User: The target is HisH, a subunit of imidazole glycerol phosphate synthase from Actinomycetes, and the binder is a nanobody.

Target: MIPHMGWNTVDAAPGSQLFAGLDAGTRFYFVHSYAVQKWELETPGESPIAPPLVTWATHHVPFVAAVENGPLAATQFHPEKSGDAGAVLLSNWVKGIS

Starting design: DVQLVESGGGLVQPGGSLRLSCAASGRTDYFAVMGWFRQAPGKAREFVVAIGAGGNILDAVSLEGRFTISRDNAKNTVYLQINSLRPEDTAVYYCASFFFLFGLIYYNDNGHGYWGQGTLVTVSS

Folding the sequences together gives this model.
């Protein structure tokens, strides 16, 4: 278990709205000691809800950096601490819920 | 059960200033990120500025620093100072709140418990 404090890149999910217009080298600020490492708890094809897009990052091991499912989104990084990249991400998010 | 109430909007001449307030009540988390968004007539809602519980501020790149956010964590209230107002700043201004859960931020849980009703700012001569 290794704390993650600092800037890191993400592997944006194909088709992501959150990360639209941000390149692969874009860094976001992370501060956590605990992260989700498995994404297998939902089977969306068995419910009316479409499957979420999952964006991964790596800090020693792969972990979930963001999840988006229509108007719902969550990130492990802090957009408010991520400079211009965070501003773009929040702008993309709000466009997706309009 | 979070309620956000914006206030302070109104009619202002170009070049003027306004101070908006957003009071949060109910089951708020002290580590919540709070922010301001706006929607001009006929346009999509856009990000203005956000502030974390620790005081860090994230501004929208396009707004040239004319919008200043501040926060009183003891009152669960954020303020938006808007200076040098322009006609294109005419919009409904919405306050929004985002929560931490084990280092995760989620932005919306169904779209209605984490947004205020909005306060109208009209910039007109």
């Amino acid at each position: 278990m290794i704390p993650h404090m600092g800037w890191n890149t993400v592997d944006a999910a194909p088709g992501s709205q959150l990360f639209a217009g941000l390149d692969a080298g874009t860094r976001f600020y992370f501060v956590h000691s605990y992260a989700v490492q498995k994404w297998e708890l939902e089977t969306p094809g068995e419910s009316p809800i479409a499957p979420p897009l999952v964006t991964w990052a790596t800090h020693h091991v792969p972990f979930v950096a963001a999840v988006e499912n229509g108007p719902l989104a969550a990130t492990q990084f802090h957009p408010e601490k991520s400079g211009d990249a965070g501003a773009v991400l929040l702008s993309n998010w709000v466009k997706g819920i309009s | 059960d979070v309620q956000l109430v914006e206030s302070g909007g109104g009619l202002v001449q170009p070049g003027g200033s306004l101070r908006l307030s957003c009071a949060a009540s109910g089951r708020t988390d002290y580590f919540a990120v709070m922010g301001w968004f706006r929607q001009a007539p006929g346009k999509a809602r856009e990000f203005v500025v956000a502030i974390g519980a620790g005081g860090n501020i994230l501004d929208a790149v396009s707004l040239e620093g004319r919008f200043t956010i501040s926060r009183d964590n003891a009152k669960n209230t954020v303020y938006l100072q808007i200076n040098s107002l322009r006609p294109e700043d005419t919009a409904v201004y919405y306050c929004a709140s985002f929560f931490f859960l084990f280092g995760l931020i989620y932005y919306n849980d169904n779209g209605h418990g984490y947004w205020g009703q909005g306060t109208l700012v009209t910039v007109s001569s």

How does this design sit on the target?

Reply: It has no dependable placement. All structures and binding changes here are computed predictions, not measurements. Numbering is sequential along each chain, not by an antibody scheme. Substitutions are always in the binder, and each step is compared with the best design so far.

User: The first step is L58V in CDR2 and F98L in CDR3, with no known contacts for either. How would they change the interaction?

Reply: They are predicted to strengthen it, so both carry forward. The binder now settles, with V58 against target E80 and A87, and L98 against target W93. The smaller side chains may ease the fit, but neither can be credited alone.

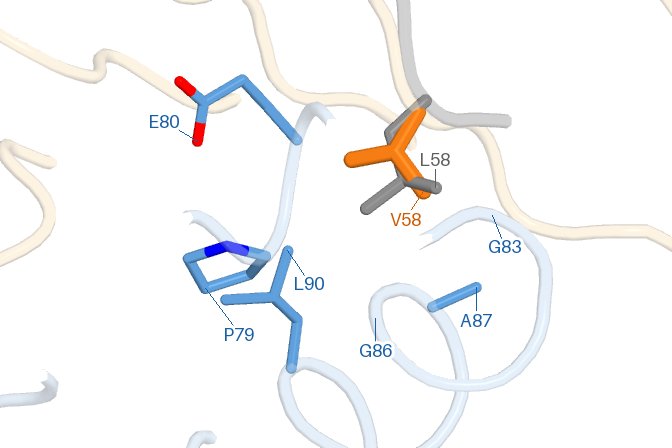
L58V near target E80 and A87, with the old side chain gray, the new one orange and target residues blue. Here and below, any dashes link polar atoms that lie close in one sampled model; the discussion ignores those that don't recur across predictions.

User: Next come V33N and L101S. V33, in CDR1, rests on target E80, while L101 has no consistent partner. Might this variant bind more poorly?

Reply: Yes, much poorer binding is expected, and no clear placement survives. Both substitutions add polarity, and N33 may suit the carbon stem of target E80 less well.

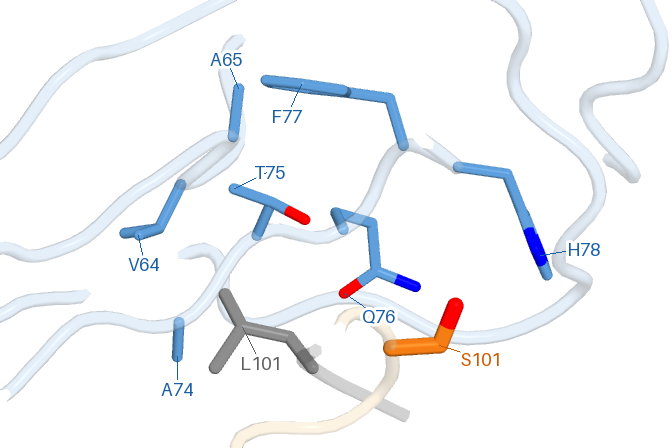
L101S with target T75, Q76 and F77.

User: V58 lies against target E80 and A87, and D59 grazes A87. Should V58H with D59E bind worse than the best design so far?

Reply: Yes, far worse in the prediction, with no settled position. A polar ring may fit poorly beside target A87, though the longer E59 could also matter.

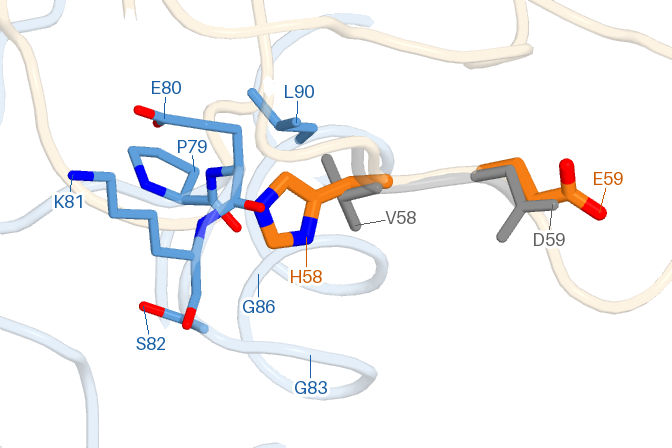
V58H and D59E laid onto the earlier pose, near target E80 and G83.

User: L98 touches target W93, and I105 has no regular contact. Is the L98V, I105D variant going to bind worse?

Reply: Yes, it is modelled as far worse and cannot be placed reliably. Valine may fall short of the target's tryptophan, and aspartate is costly to bury.

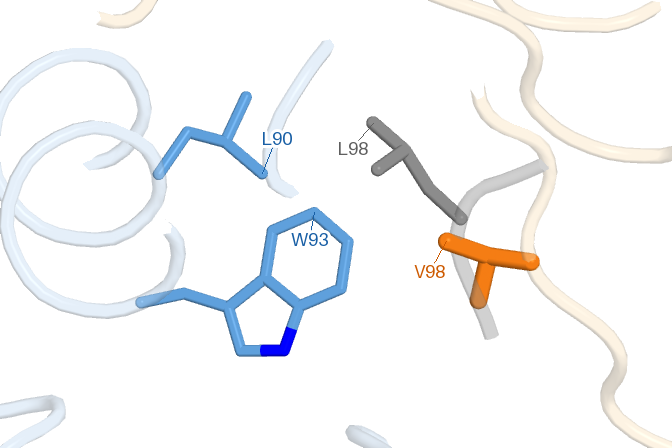
L98V laid onto the earlier pose, with target L90 and W93.

User: G52 skims target E80, while L101, L104 and I105 lack stable partners. How would G52A, L101V, L104R and I105F change the interaction?

Reply: They would weaken it greatly, by prediction, leaving the placement uncertain. The old contacts are too sparse to explain why.

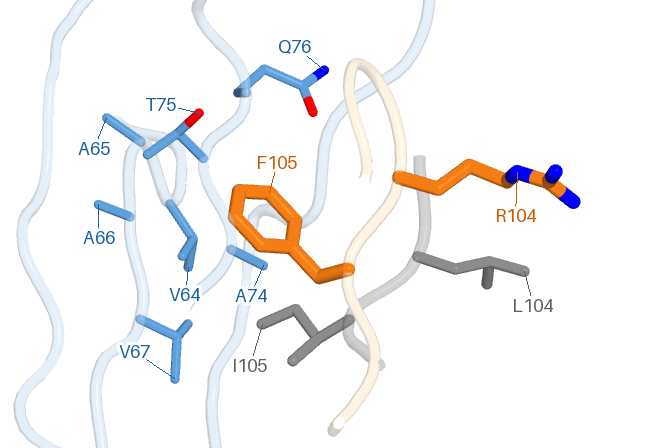
I105F and L104R with target V67, A74 and T75.

User: Take G52 again, at the edge of target E80, and the unpartnered L101. Might G52E with L101D bind more poorly?

Reply: Yes, far poorer binding is expected, without a defined pose. Position 52 may have little room for a side chain, and an acid could also repel target E80.

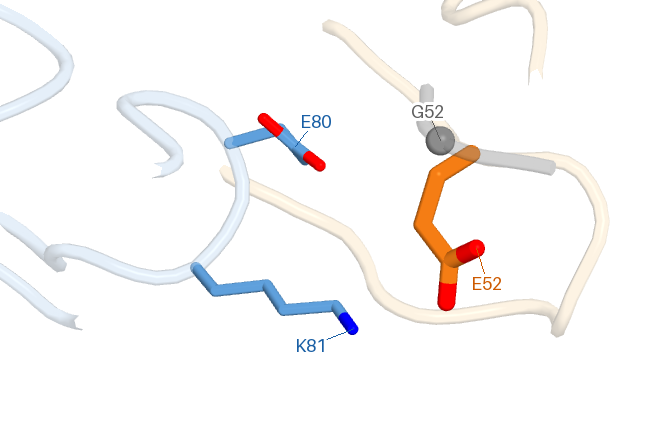
G52E with target E80 and K81.

User: Now G52A, V58F, F100L and Y107T. G52 borders target E80, V58 meets E80 and A87, F100 meets H78, and Y107 meets L72. Should this bind worse than the best design so far?

Reply: Yes, much worse, according to the prediction, and the pose dissolves. Added bulk in CDR2 or lost aromatic surface in CDR3 could be responsible.

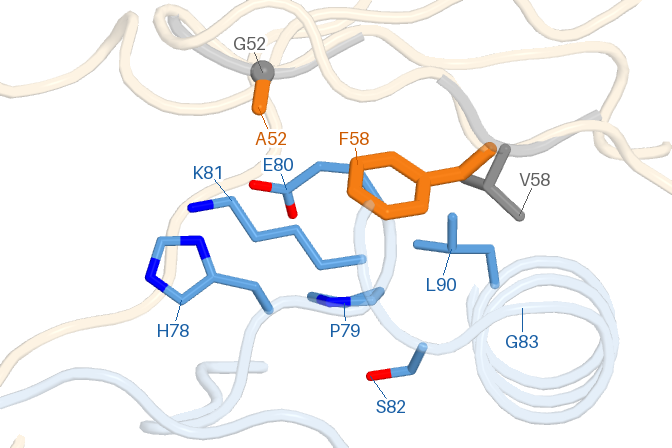
V58F and G52A laid onto the earlier pose, near target P79, E80 and K81.

User: V58 sits on target E80 and A87, and L98 on W93, while F99 and I105 hold nothing consistently. Is V58T, L98Y, F99I and I105R going to bind worse?

Reply: Yes, predicted binding drops sharply, with no trustworthy placement. The new hydroxyls may be unwelcome at largely nonpolar contacts, but the cause isn't isolated.

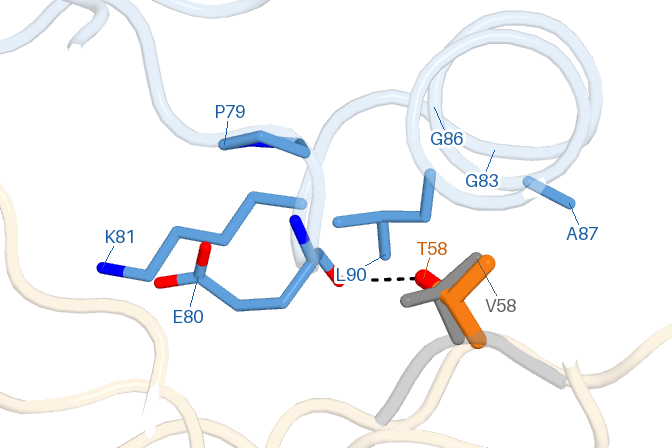
V58T with target E80 and A87.

User: F100 leans on target H78, and Y106 brushes target L72. How would F100L and Y106K change the interaction?

Reply: They are predicted to weaken it severely, and the binder finds no definite position. Losing the aromatic rings may cost packing or reshape CDR3.

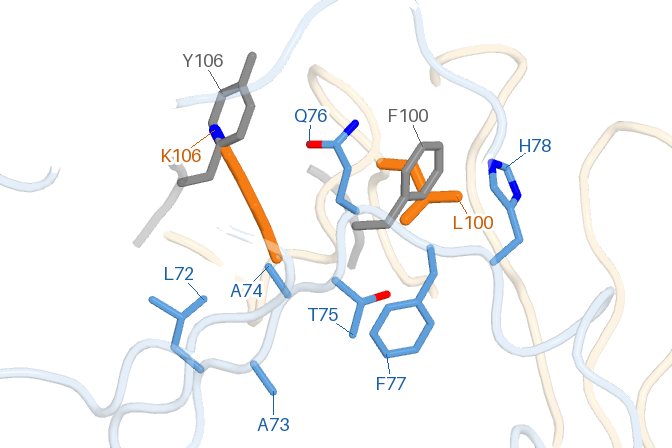
Y106K and F100L laid onto the earlier pose, with target L72 and H78.

User: N56 contacts target E80 and K81, and Y107 contacts target L72. Might N56D with Y107F bind more poorly?

Reply: No, it should bind far better in the prediction, and it becomes the best design so far. The pose shifts. D56 keeps its contacts and adds a salt bridge to target K81. F107 nestles among target A73, T75, L89, L90 and W93, with a backbone hydrogen bond to A73.

Elsewhere, binder I105 pairs backbones with target T75, binder R45 makes a backbone hydrogen bond with target S98, and binder V61 reaches target D84. Removing the hydroxyl plausibly lets the ring enter a hydrophobic pocket and align CDR3 with the target's strand, though the salt bridge may share the credit.

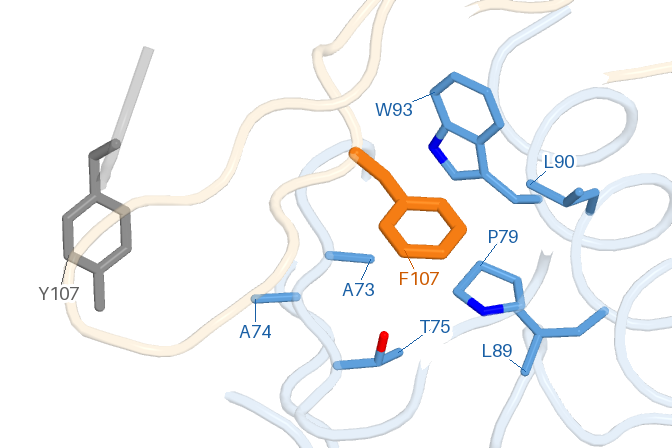
Y107F with target A73, L90 and W93, the old binder laid onto the new pose.

User: Next are I57N, D59E, G103R and N110D. The old residues lightly touch target E80, A87, Q76 and I97, respectively. Should this bind worse than the best design so far?

Reply: Yes, far worse as modelled, with no secure placement. Such faint contacts explain little, though arginine might disrupt a turn that needs glycine's flexibility.

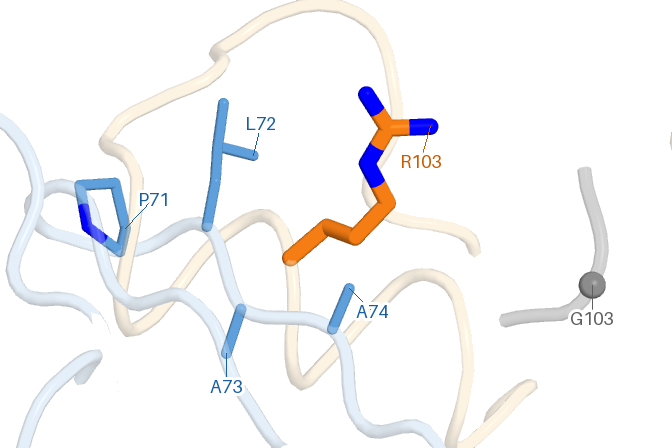
G103R laid onto the earlier pose, with target L72, A73 and A74.

User: I57, G103 and N110 still graze those partners, while I105 pairs with the backbone of target T75 and rests on H78. Is I57V, G103V, I105D and N110A going to bind worse?

Reply: Yes, a large loss is predicted, and the pose becomes uncertain. Aspartate favors strands less than isoleucine does, so it may undo the pairing. Losing G103 is another candidate.

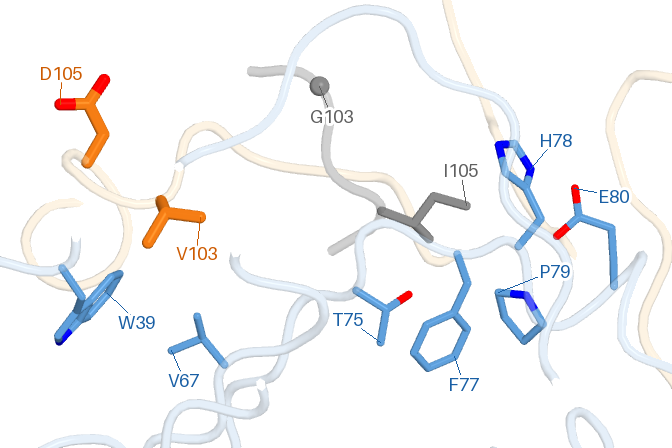
I105D and G103V laid onto the earlier pose, with target T75 and H78.

User: G52 and V58 still flank target E80, Y106 touches target A74, and F107 fills the pocket by target W93. How would G52N, V58I, Y106G and F107I change the interaction?

Reply: They would weaken it greatly in the prediction, leaving no clear pose. Glycine may loosen the CDR3 strand and isoleucine may fill the pocket poorly, so this says little about V58I itself.

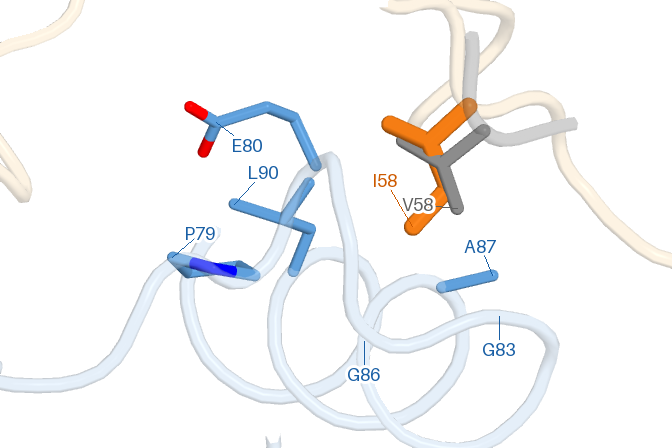
V58I with target E80, A87 and L90.

User: D56 forms the salt bridge with target K81, and F107 occupies that pocket. Might D56Q with F107L bind more poorly?

Reply: Yes, much poorer binding is expected, although the binder stays docked. Q56 touches target K81 without a salt bridge. L107 keeps the backbone bond and meets target L18, A73 and W93, but loses T75, L89 and L90. Binder L98 also leaves target W93, while binder G103 gains a hydrogen bond to target Q76. Both the charge and the ring probably matter.

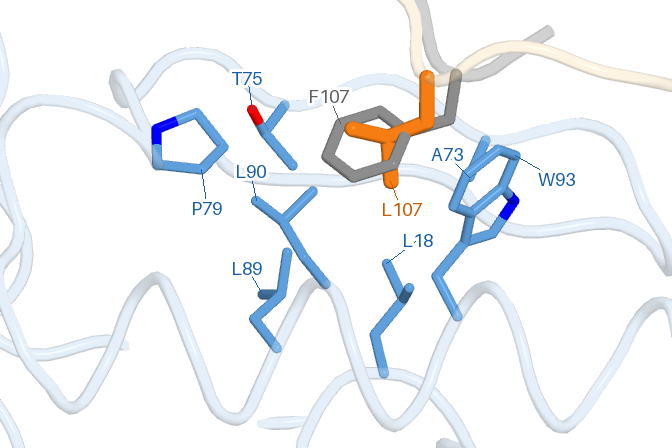
F107L with target L18, A73 and W93.

User: L98 rests on target W93, and Y106 on target A74. Should L98P with Y106N bind worse than the best design so far?

Reply: Yes, it is computed to be far worse and has no reliable placement. Proline lacks a backbone NH and may distort the base of CDR3, while asparagine gives up the ring at 106.

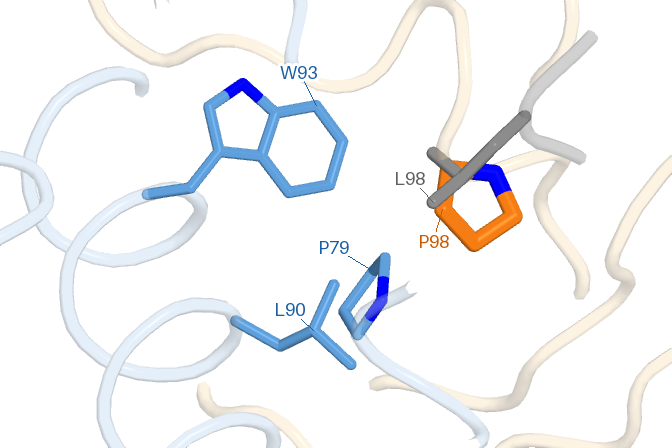
L98P laid onto the earlier pose, with target L90 and W93.

User: Now V58L, L98F, N108S and D109K. V58 meets target E80 and A87, L98 meets W93, N108 skims W93 and I97, and D109 meets P71 and L72. Is this going to bind worse?

Reply: No, it is predicted to bind better, and all are kept. Positions 58 and 98 regain their starting residues, with L58 adding target G83 and G86, and F98 adding target L90. S108 hydrogen-bonds to the backbone of target P71 and touches L72. K109 hydrogen-bonds to target Q17, pairs backbones with P71 and lies along W93, G96 and I97.

Some contacts go, including binder F107 with target L89 and binder R45 with target S98. The longer run of hydrogen bonds plausibly helps, and the larger residues may suit this pose, but their shares are unknown.

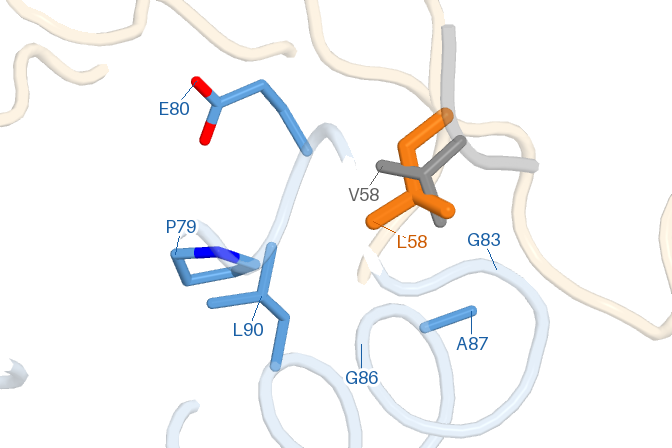
V58L with target E80, G83, G86 and A87.

User: D59 grazes target A87, L104 touches A74 and Q76, Y106 touches L72 and A74, and F107 holds the pocket. How would D59Y, L104I, Y106R and F107N change the interaction?

Reply: They are predicted to weaken it greatly. The pose shifts, and Y59 only brushes target A87. I104, R106 and N107 have no lasting contacts, and binder F100 replaces I105 in pairing with target T75. Polar residues at 106 and 107 probably remove the anchor that keeps the strand in register.

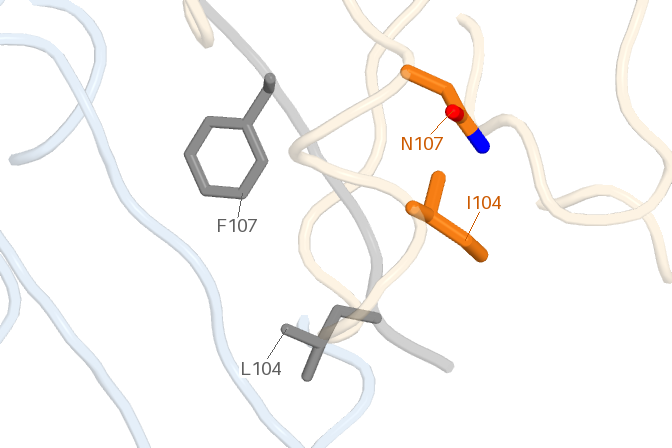
F107N and L104I, the old binder laid onto the new pose, with no target residue close enough to draw.

User: F107 contacts target A73, T75 and W93, and S108 bonds to the backbone of target P71. Might F107W with S108V bind more poorly?

Reply: Yes, poorer binding is expected. W107 keeps the backbone bond, hydrogen-bonds to target T75 and reaches A74, P79 and L90. However, V108 has no hydroxyl to bond with target P71. Binder G103 also loses its bond to target Q76, and binder N110 leaves target P71. These losses may outweigh the gains, so tryptophan itself isn't ruled out.

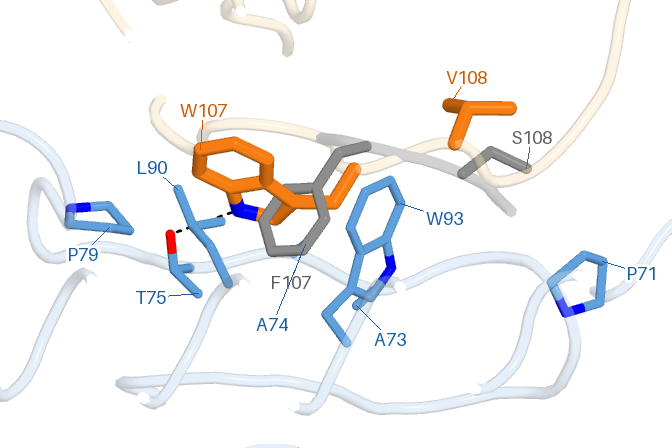
F107W and S108V with target P71, T75 and W93.

User: Which design is best overall, and what does this target want?

Reply: The best is the one completed by V58L, L98F, N108S and D109K. It is predicted to bind far better than the start, with a well-defined interface, and differs from it only by N56D, Y107F, N108S and D109K.

Final design: DVQLVESGGGLVQPGGSLRLSCAASGRTDYFAVMGWFRQAPGKAREFVVAIGAGGDILDAVSLEGRFTISRDNAKNTVYLQINSLRPEDTAVYYCASFFFLFGLIYFSKNGHGYWGQGTLVTVSS

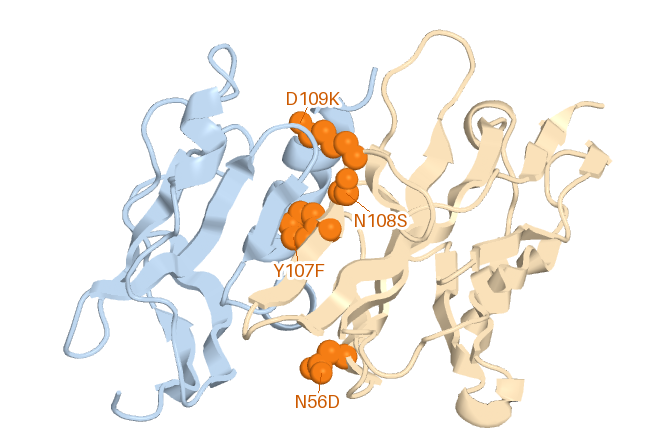
The whole final complex, with the target pale blue, the binder pale orange and side chains that differ from the start as orange spheres.

The predictions favor a CDR3 that runs along the target's strand, with binder I105, F107 and K109 pairing backbones with target T75, A73 and P71. They favor phenylalanine at binder 107 beside target W93, hydrophobic or aromatic residues at 104 to 106, a small hydrogen-bond donor at 108 and a long one at 109.

Binder F98 and framework F37, F47 and W115 cover the target's helix from A87 to V94. In CDR2, the predictions favor an acid at 56 facing target K81 and a modest aliphatic residue at 58.

They disfavor charges at binder 104 to 106, smaller or polar residues at 107, and replacing G52 or G103. Because every step combines substitutions, these preferences for individual positions remain inferences.